Designing a minibinder against Endonuclease III

Target, Endonuclease III: MISSAKFSPNSLRSTVNNLPSKTSEATYTGPEPASPAQVHALIAELRRLYPNATCSLNYTNPLELLVATQLSAQCTDERVNIVTAHLFQKYRCVEDFATVSQEELEQDIRSTGFYRNKAKNIRATCQRIITHYGGEVPRTMPDMLSLAGVARKTANVVLGNAFAIVEGVVVDTHVGRLSRRFGWTKHEDPVKVEQELMRIIPENDWLDLSHLLIFHGRAICHARKPLCEQCTLASLCPAAGRIKG

Starting binder, 74 residues: QPPPLTEADLTSYDREELQYALMMVNDKDPDIQDMSKEEIKEKLREELLDAGYSDERIDLMIAAYFESILEAYF

Structure prediction before any mutation:
Amino acid sequence: MISSAKFSPNSLRSTVNNLPSKTSEATYTGPEPASPAQVHALIAELRRLYPNATCSLNYTNPLELLVATQLSAQCTDERVNIVTAHLFQKYRCVEDFATVSQEELEQDIRSTGFYRNKAKNIRATCQRIITHYGGEVPRTMPDMLSLAGVARKTANVVLGNAFAIVEGVVVDTHVGRLSRRFGWTKHEDPVKVEQELMRIIPENDWLDLSHLLIFHGRAICHARKPLCEQCTLASLCPAAGRIKG
Amino acid sequence: QPPPLTEADLTSYDREELQYALMMVNDKDPDIQDMSKEEIKEKLREELLDAGYSDERIDLMIAAYFESILEAYF
């Protein structure tokens, strides 16, 4: 979920003379930001650019996705997938996670880092699933939020990808950044960003939008020095060419 | 000559870059929770220097964002 893109100085990024003179800085001339027309055009182009955008975490069932998502905190998806390839051979059901010692689980997830809190939260999550949800990962937002270490982002990941229950938009750092750059929101708070996106984005696009924005954020629209010169969305983006260094 | 940097010169993407640096430190050494905050700051500086940040900007980024980023994981 976190961008793995590494910024580097680009000696060919001196395109100042070739930027649209005042258009990219003084006069955005695309559709009104957040209007249905702008939103539709952005999503359509994102779908063409990233036809295979999907959840990057490997899982075969909702419990696996819930655990993998908790492991992904401050950890690359690639690292999580390496760890879970072994982890899910050893822990095959919710009871396996709920009854393992803290110390043993810490060892098994160690390379994801922050493993003391991750192990504590995974064990508590699985214990609560057993005692309060009949051993099954719950399928509503309030019940997901009751689980240790599960905030709305994690809940939306699991509900949307494992159950096809789309109650909101997953807002990570990429989604937040691109939403602000596209003029969809001014908020930094992921909860408020999600609320605004739910108002302007068609419900049928909520699940895919998060994947599309994450892929674009990794490939082109970096936090530092976005590659706006290579971005086919630039004509639809009020921020194109105006990102402060 | 340009004026010295201040915290007002930082943007939200500086916060994202510090958070990404923490992820890279974590990937290289997963025992980060056993490090002192000063050890973590030194490793973050190494990552950010490698990414081309000046020591001046790194100082500001750490001062502005380090505690808030780390709080969620400790």

The target site combines a patch around Gln74 and the aromatic ring of Phe114 with many arginines, including Arg79, Arg110, Arg116, Arg177 and Arg224. The binder meets it mainly with its first helix, the following loop and its C-terminal end. None of these binders has been made or assayed; structures and outcomes alike are computed. Each mutant is built from and compared with the template, the best design so far.

Q: What does Glu16→Asp + Gln33→Glu do to the starting binder?

A: The mutant comes out far behind in the prediction. Glu16, in helix 1, forms a salt bridge with target Arg177, while Gln33, in the loop, hydrogen-bonds to the backbone of target Tyr115 and Arg116. One change shortens an acid and the other turns an amide into an acid. The mutant cannot be placed reliably, and neither change can be blamed alone.

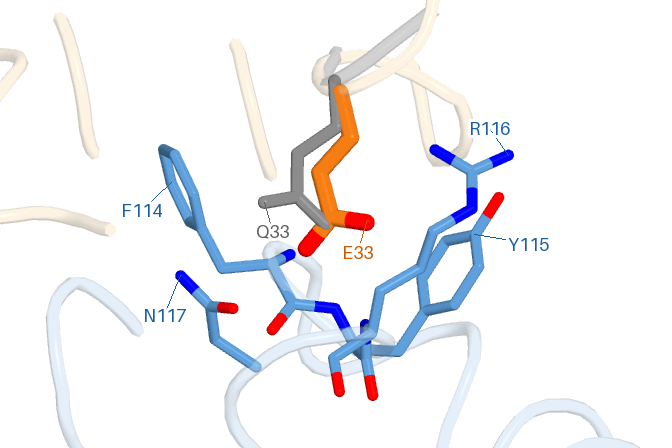
Gln33→Glu laid onto the template's pose near target Phe114, Tyr115 and Arg116, with the old side chain gray, the new one orange and target residues blue. Dashes in these pictures mark polar contacts in a single prediction; only those that persist from model to model count as bonds in the text.

Q: How does Ser12→Ile fare?

A: It is expected to enhance affinity and becomes the template. Ser12, in helix 1, only grazes target Arg180 and Glu188, whereas isoleucine rests against Glu188, probably burying more surface. Binder Gln19 also gains a backbone hydrogen bond with target Gln74.

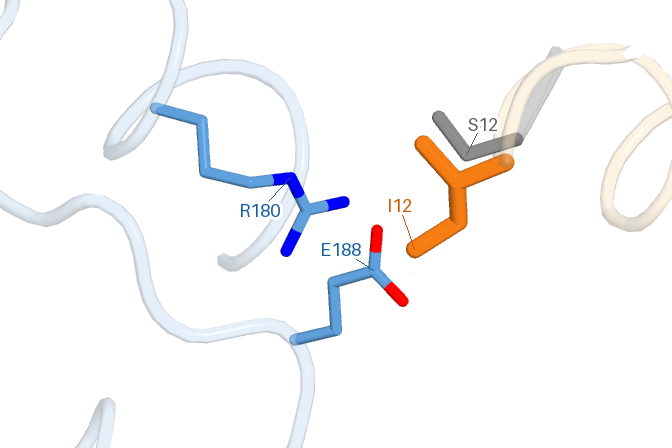
Ser12→Ile beside target Arg180 and Glu188.

Q: What follows from Tyr73→Gln, in helix 3?

A: Predicted binding is about the same, so the template stays. The tyrosine touches target Ala73, Gln74 and Phe114 and hydrogen-bonds to that glutamine. The new side chain still meets target Gln74 and Phe114, but the hydrogen bond goes, as does one from the backbone of binder Phe74 to target Asn117. Neither bond seems essential.

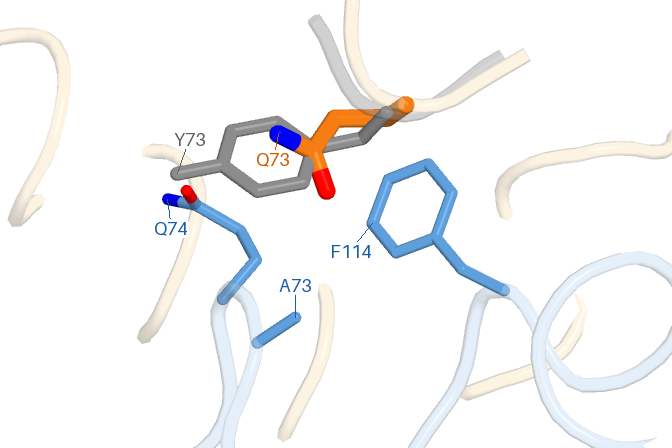
Tyr73→Gln with target Ala73, Gln74 and Phe114.

Q: How does Tyr13→Asp + Glu16→Asp + Ala51→Arg compare?

A: This mutant is expected to be a stronger binder, and all three changes are kept. In helix 1, Tyr13 lies against target Arg177 and Ala223; Asp13 instead forms a salt bridge with target Arg181. Asp16 still touches target Thr173 but gives up the glutamate's bridges to Arg177 and Arg180. Arg51, in helix 2, keeps alanine's backbone hydrogen bond to target Arg224, while binder Glu17 and Gln33 lose contacts. The new charge pair may outweigh these losses, though no change is isolated. Asp16 has now appeared in both a losing and a winning combination.

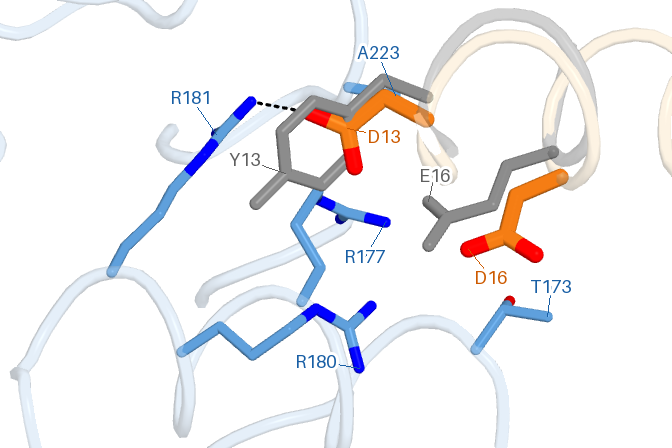
Tyr13→Asp + Glu16→Asp among target Thr173, Arg177, Arg180 and Arg181.

Q: What is the effect of Asp16→Ile + Ile32→Met + Asp34→Gln?

A: It is expected to reduce affinity sharply, and no dependable complex emerges. In the template, Asp16 touches target Thr173, while loop residues Ile32 and Asp34 meet target Phe114 and bridge to target Arg116, respectively. Removing two acids opposite an arginine-rich surface is a plausible cost, but the methionine could also contribute.

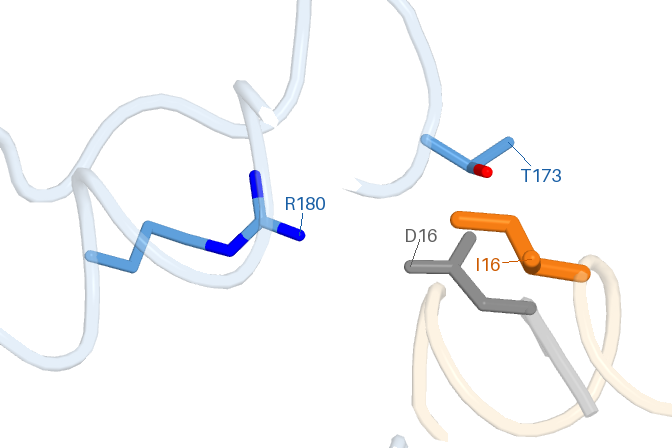
Asp16→Ile near target Thr173 and Arg180.

Q: What happens with Asn26→Leu, in helix 1?

A: The mutant falls far behind in the prediction, with no trustworthy placement. Asn26 hydrogen-bonds to the backbone of target Gln74 and Thr112 while leaning on target Phe114. Leucine is similar in size but cannot make those bonds, which suggests that the polar amide matters.

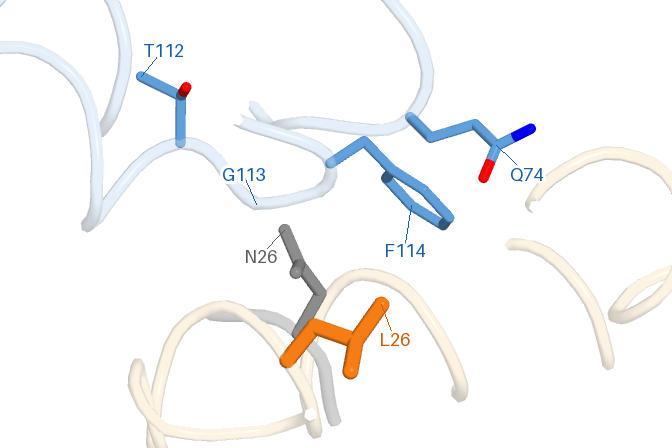
Asn26→Leu with target Gln74, Thr112 and Phe114.

Q: Where does Tyr53→Val leave the design?

A: It comes out ahead in the prediction and is the new template. Both side chains contact target Arg224 from a binder loop. Elsewhere, Asp16 gains a salt bridge with target Arg177, and Glu17 moves its contact from target Ala223 to Arg224. The smaller residue may let helix 1 settle more favorably.

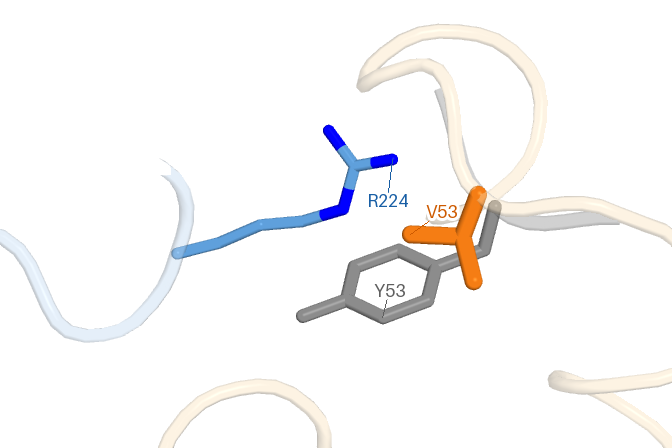
Tyr53→Val beside target Arg224.

Q: What does Ala63→Glu do?

A: The prediction is essentially level, and the change is not kept. Neither residue at this helix 3 position makes lasting contact with the target, so the added acid apparently finds no partner.

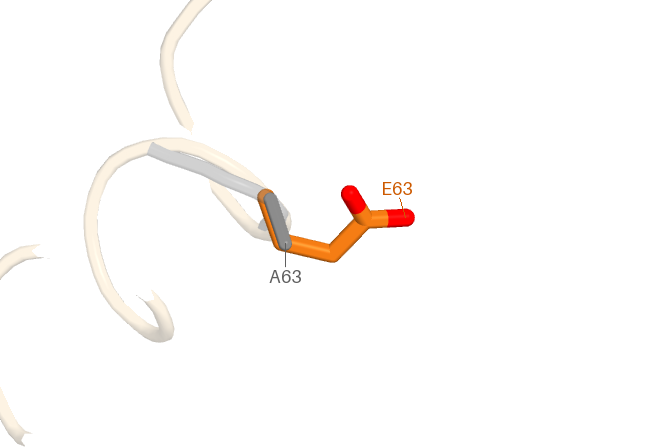
Ala63→Glu, with no target residue near enough to draw.

Q: How does Asn26→Ala fare?

A: A much weaker binder is expected. Alanine only brushes target Gln74 and Phe114, and the asparagine's bonds to the target backbone are gone. Binder Gln19, Leu22 and Tyr73 also lose interactions with target Gln74, although Pro30 gains contact with target Arg110. Asn26 seems to hold its neighbors in place as well.

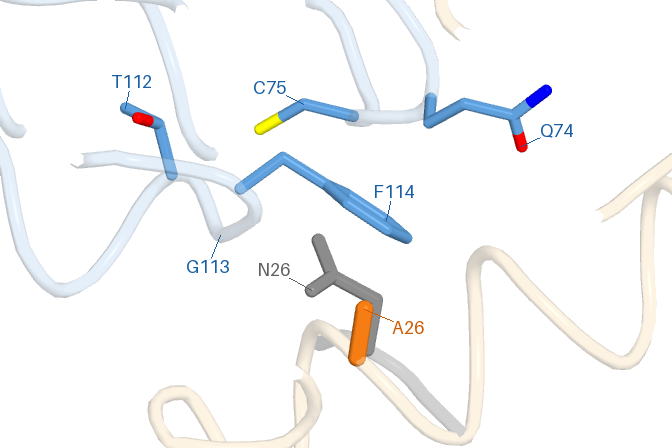
Asn26→Ala with target Gln74, Cys75, Thr112 and Phe114.

Q: What comes of Asn26→Tyr?

A: It comes out far behind in the prediction, without a credible bound arrangement. Tyrosine can hydrogen-bond, but its hydroxyl sits well beyond the position from which asparagine reaches the backbone of target Gln74 and Thr112. Taken with leucine and alanine, this suggests a need for both compact size and precisely placed polar atoms.

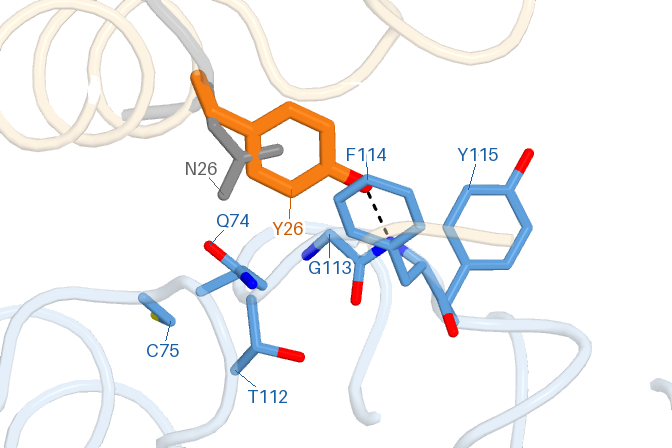
Asn26→Tyr among target Gln74, Thr112, Phe114 and Tyr115.

Q: What is the result of Tyr73→Trp + Phe74→Trp?

A: The pair is expected to reduce affinity greatly, and the binder's position becomes uncertain. Both original rings lie against target Phe114, and Tyr73 also engages target Ala73 and Gln74. Since glutamine is tolerated at binder position 73, excess bulk is a likelier cause than the lost hydrogen bond, though either tryptophan could be responsible.

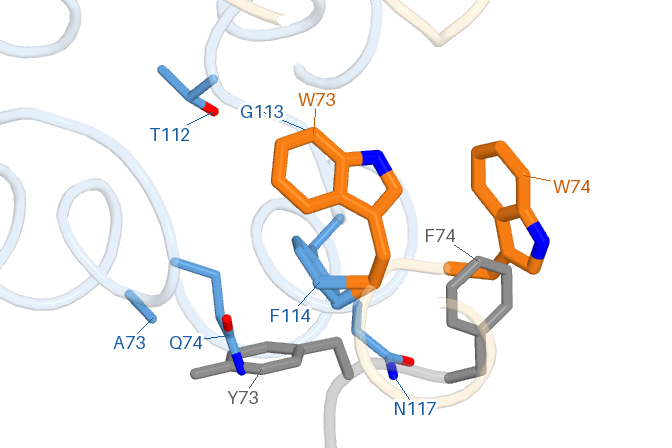
Tyr73→Trp + Phe74→Trp near target Ala73, Gln74, Phe114 and Asn117.

Q: How does Glu67→Asp + Phe74→Met compare?

A: The prediction puts it ahead, and both changes join the template. Position 67, in helix 3, has no persistent target contact either way. Met74 keeps the contact with target Phe114 and adds a backbone hydrogen bond to target Asn117, while binder Leu70 now reaches Phe114 too. A flexible side chain may fit around that ring more easily, but the two changes are not tested apart.

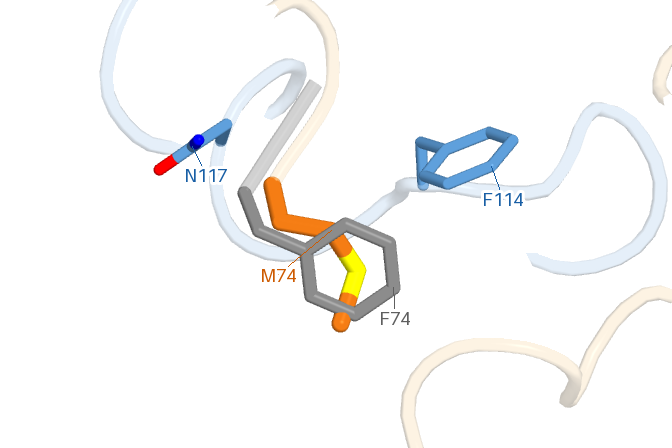
Phe74→Met with target Phe114 and Asn117.

Q: What happens with Gln33→Trp?

A: The mutant is expected to be a far weaker binder. Gln33 lies along target Phe114, Tyr115 and Arg116 and hydrogen-bonds to the Tyr115 backbone. Tryptophan touches target Gly113 and Tyr115 without that bond, and the binder shifts, probably to accommodate the ring. New interactions appear, including a salt bridge from Asp14 to target Arg224, but Asp16 loses its bridge to target Arg177, and Gln19 and Leu22 lose contacts with target Gln74.

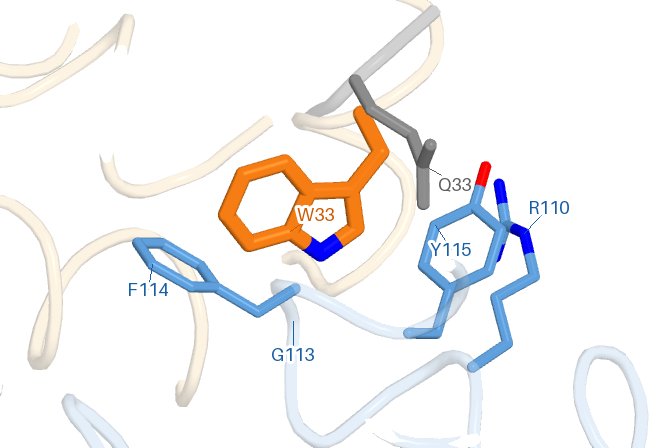
Gln33→Trp near target Gly113, Phe114 and Tyr115, with the template laid onto the mutant's pose.

Q: What does Glu17→Arg do, in helix 1?

A: It is expected to reduce affinity. Glu17 rests against target Arg224; arginine keeps that contact but brings two positive charges together. Repulsion may explain why binder Gly52 loses its backbone hydrogen bond to the same target residue and Val53 loses touch with it.

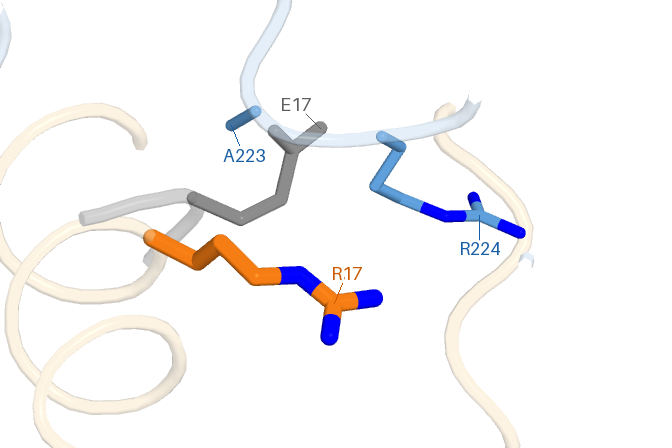
Glu17→Arg beside target Ala223 and Arg224.

Q: What is the effect of Pro3→Arg?

A: Expected affinity is about unchanged, and the template stands. Neither residue in this N-terminal loop engages the target consistently, so a positive charge here seems to matter little.

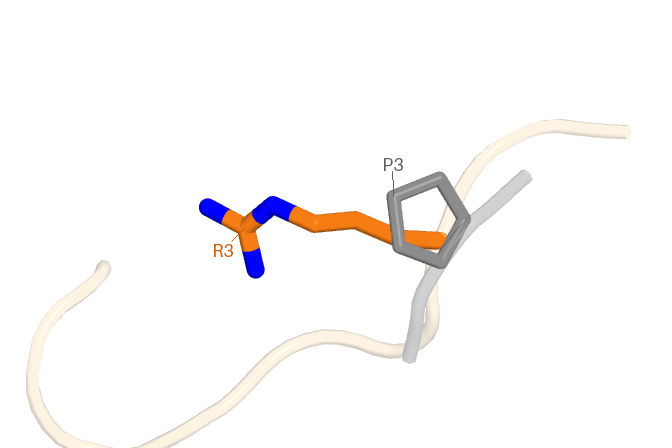
Pro3→Arg, with no target residue within drawing distance.

Q: How does Glu7→Ile + Asp27→His + Gln33→Glu fare?

A: It comes out behind in the prediction. Loop position 7 has no stable target contact before or after. In helix 1, Asp27's salt bridge with target Arg79 gives way to a hydrogen bond and close contact from histidine. Glu33 still touches target Phe114 and Arg116 and bonds to the backbone of target Tyr115 and Arg116. The lost charge pair is a plausible cause, but Glu33 appears in two losing mutants and is never tested alone.

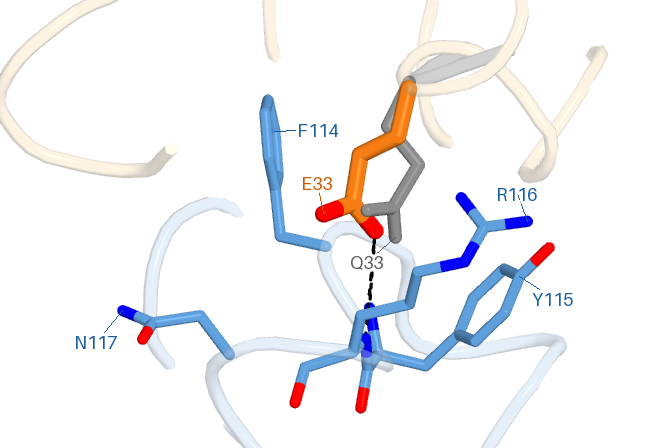
Gln33→Glu with target Phe114, Tyr115, Arg116 and Asn117.

The best design overall carries Ser12→Ile + Tyr13→Asp + Glu16→Asp + Ala51→Arg + Tyr53→Val + Glu67→Asp + Phe74→Met. It comes out far ahead of the start in the prediction, with a confidently modelled interface.

Its sequence: QPPPLTEADLTIDDRDELQYALMMVNDKDPDIQDMSKEEIKEKLREELLDRGVSDERIDLMIAAYFDSILEAYM

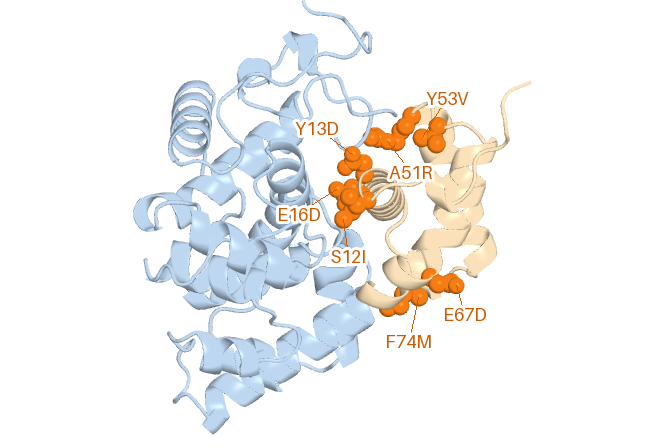
The whole final complex, with the target pale blue, the binder pale orange and side chains that differ from the start as orange spheres.

The predictions favor a binder that surrounds target Phe114 and bonds to the nearby backbone. Binder Asn26 has the clearest support, since smaller, nonpolar and aromatic replacements all fall far behind, and glutamine is the best-supported choice at position 33. Binder Leu22, Ile32, Leu70, Tyr73 and Met74 supply nonpolar surface around the target ring, while Met23 covers target Gln74 through Thr76.

Around this center, they favor acids that reach particular target arginines: binder Asp13, Asp16, Asp27, Asp31 and Asp34 pair with Arg181, Arg177, Arg79, Arg110 and Arg116, respectively. Branched nonpolar residues suit binder positions 12 and 53, and charge added away from the interface makes little difference. The predictions argue against replacing Asn26, putting tryptophan at binder position 33 or at 73 and 74 together, and placing a positive charge at position 17, opposite target Arg224.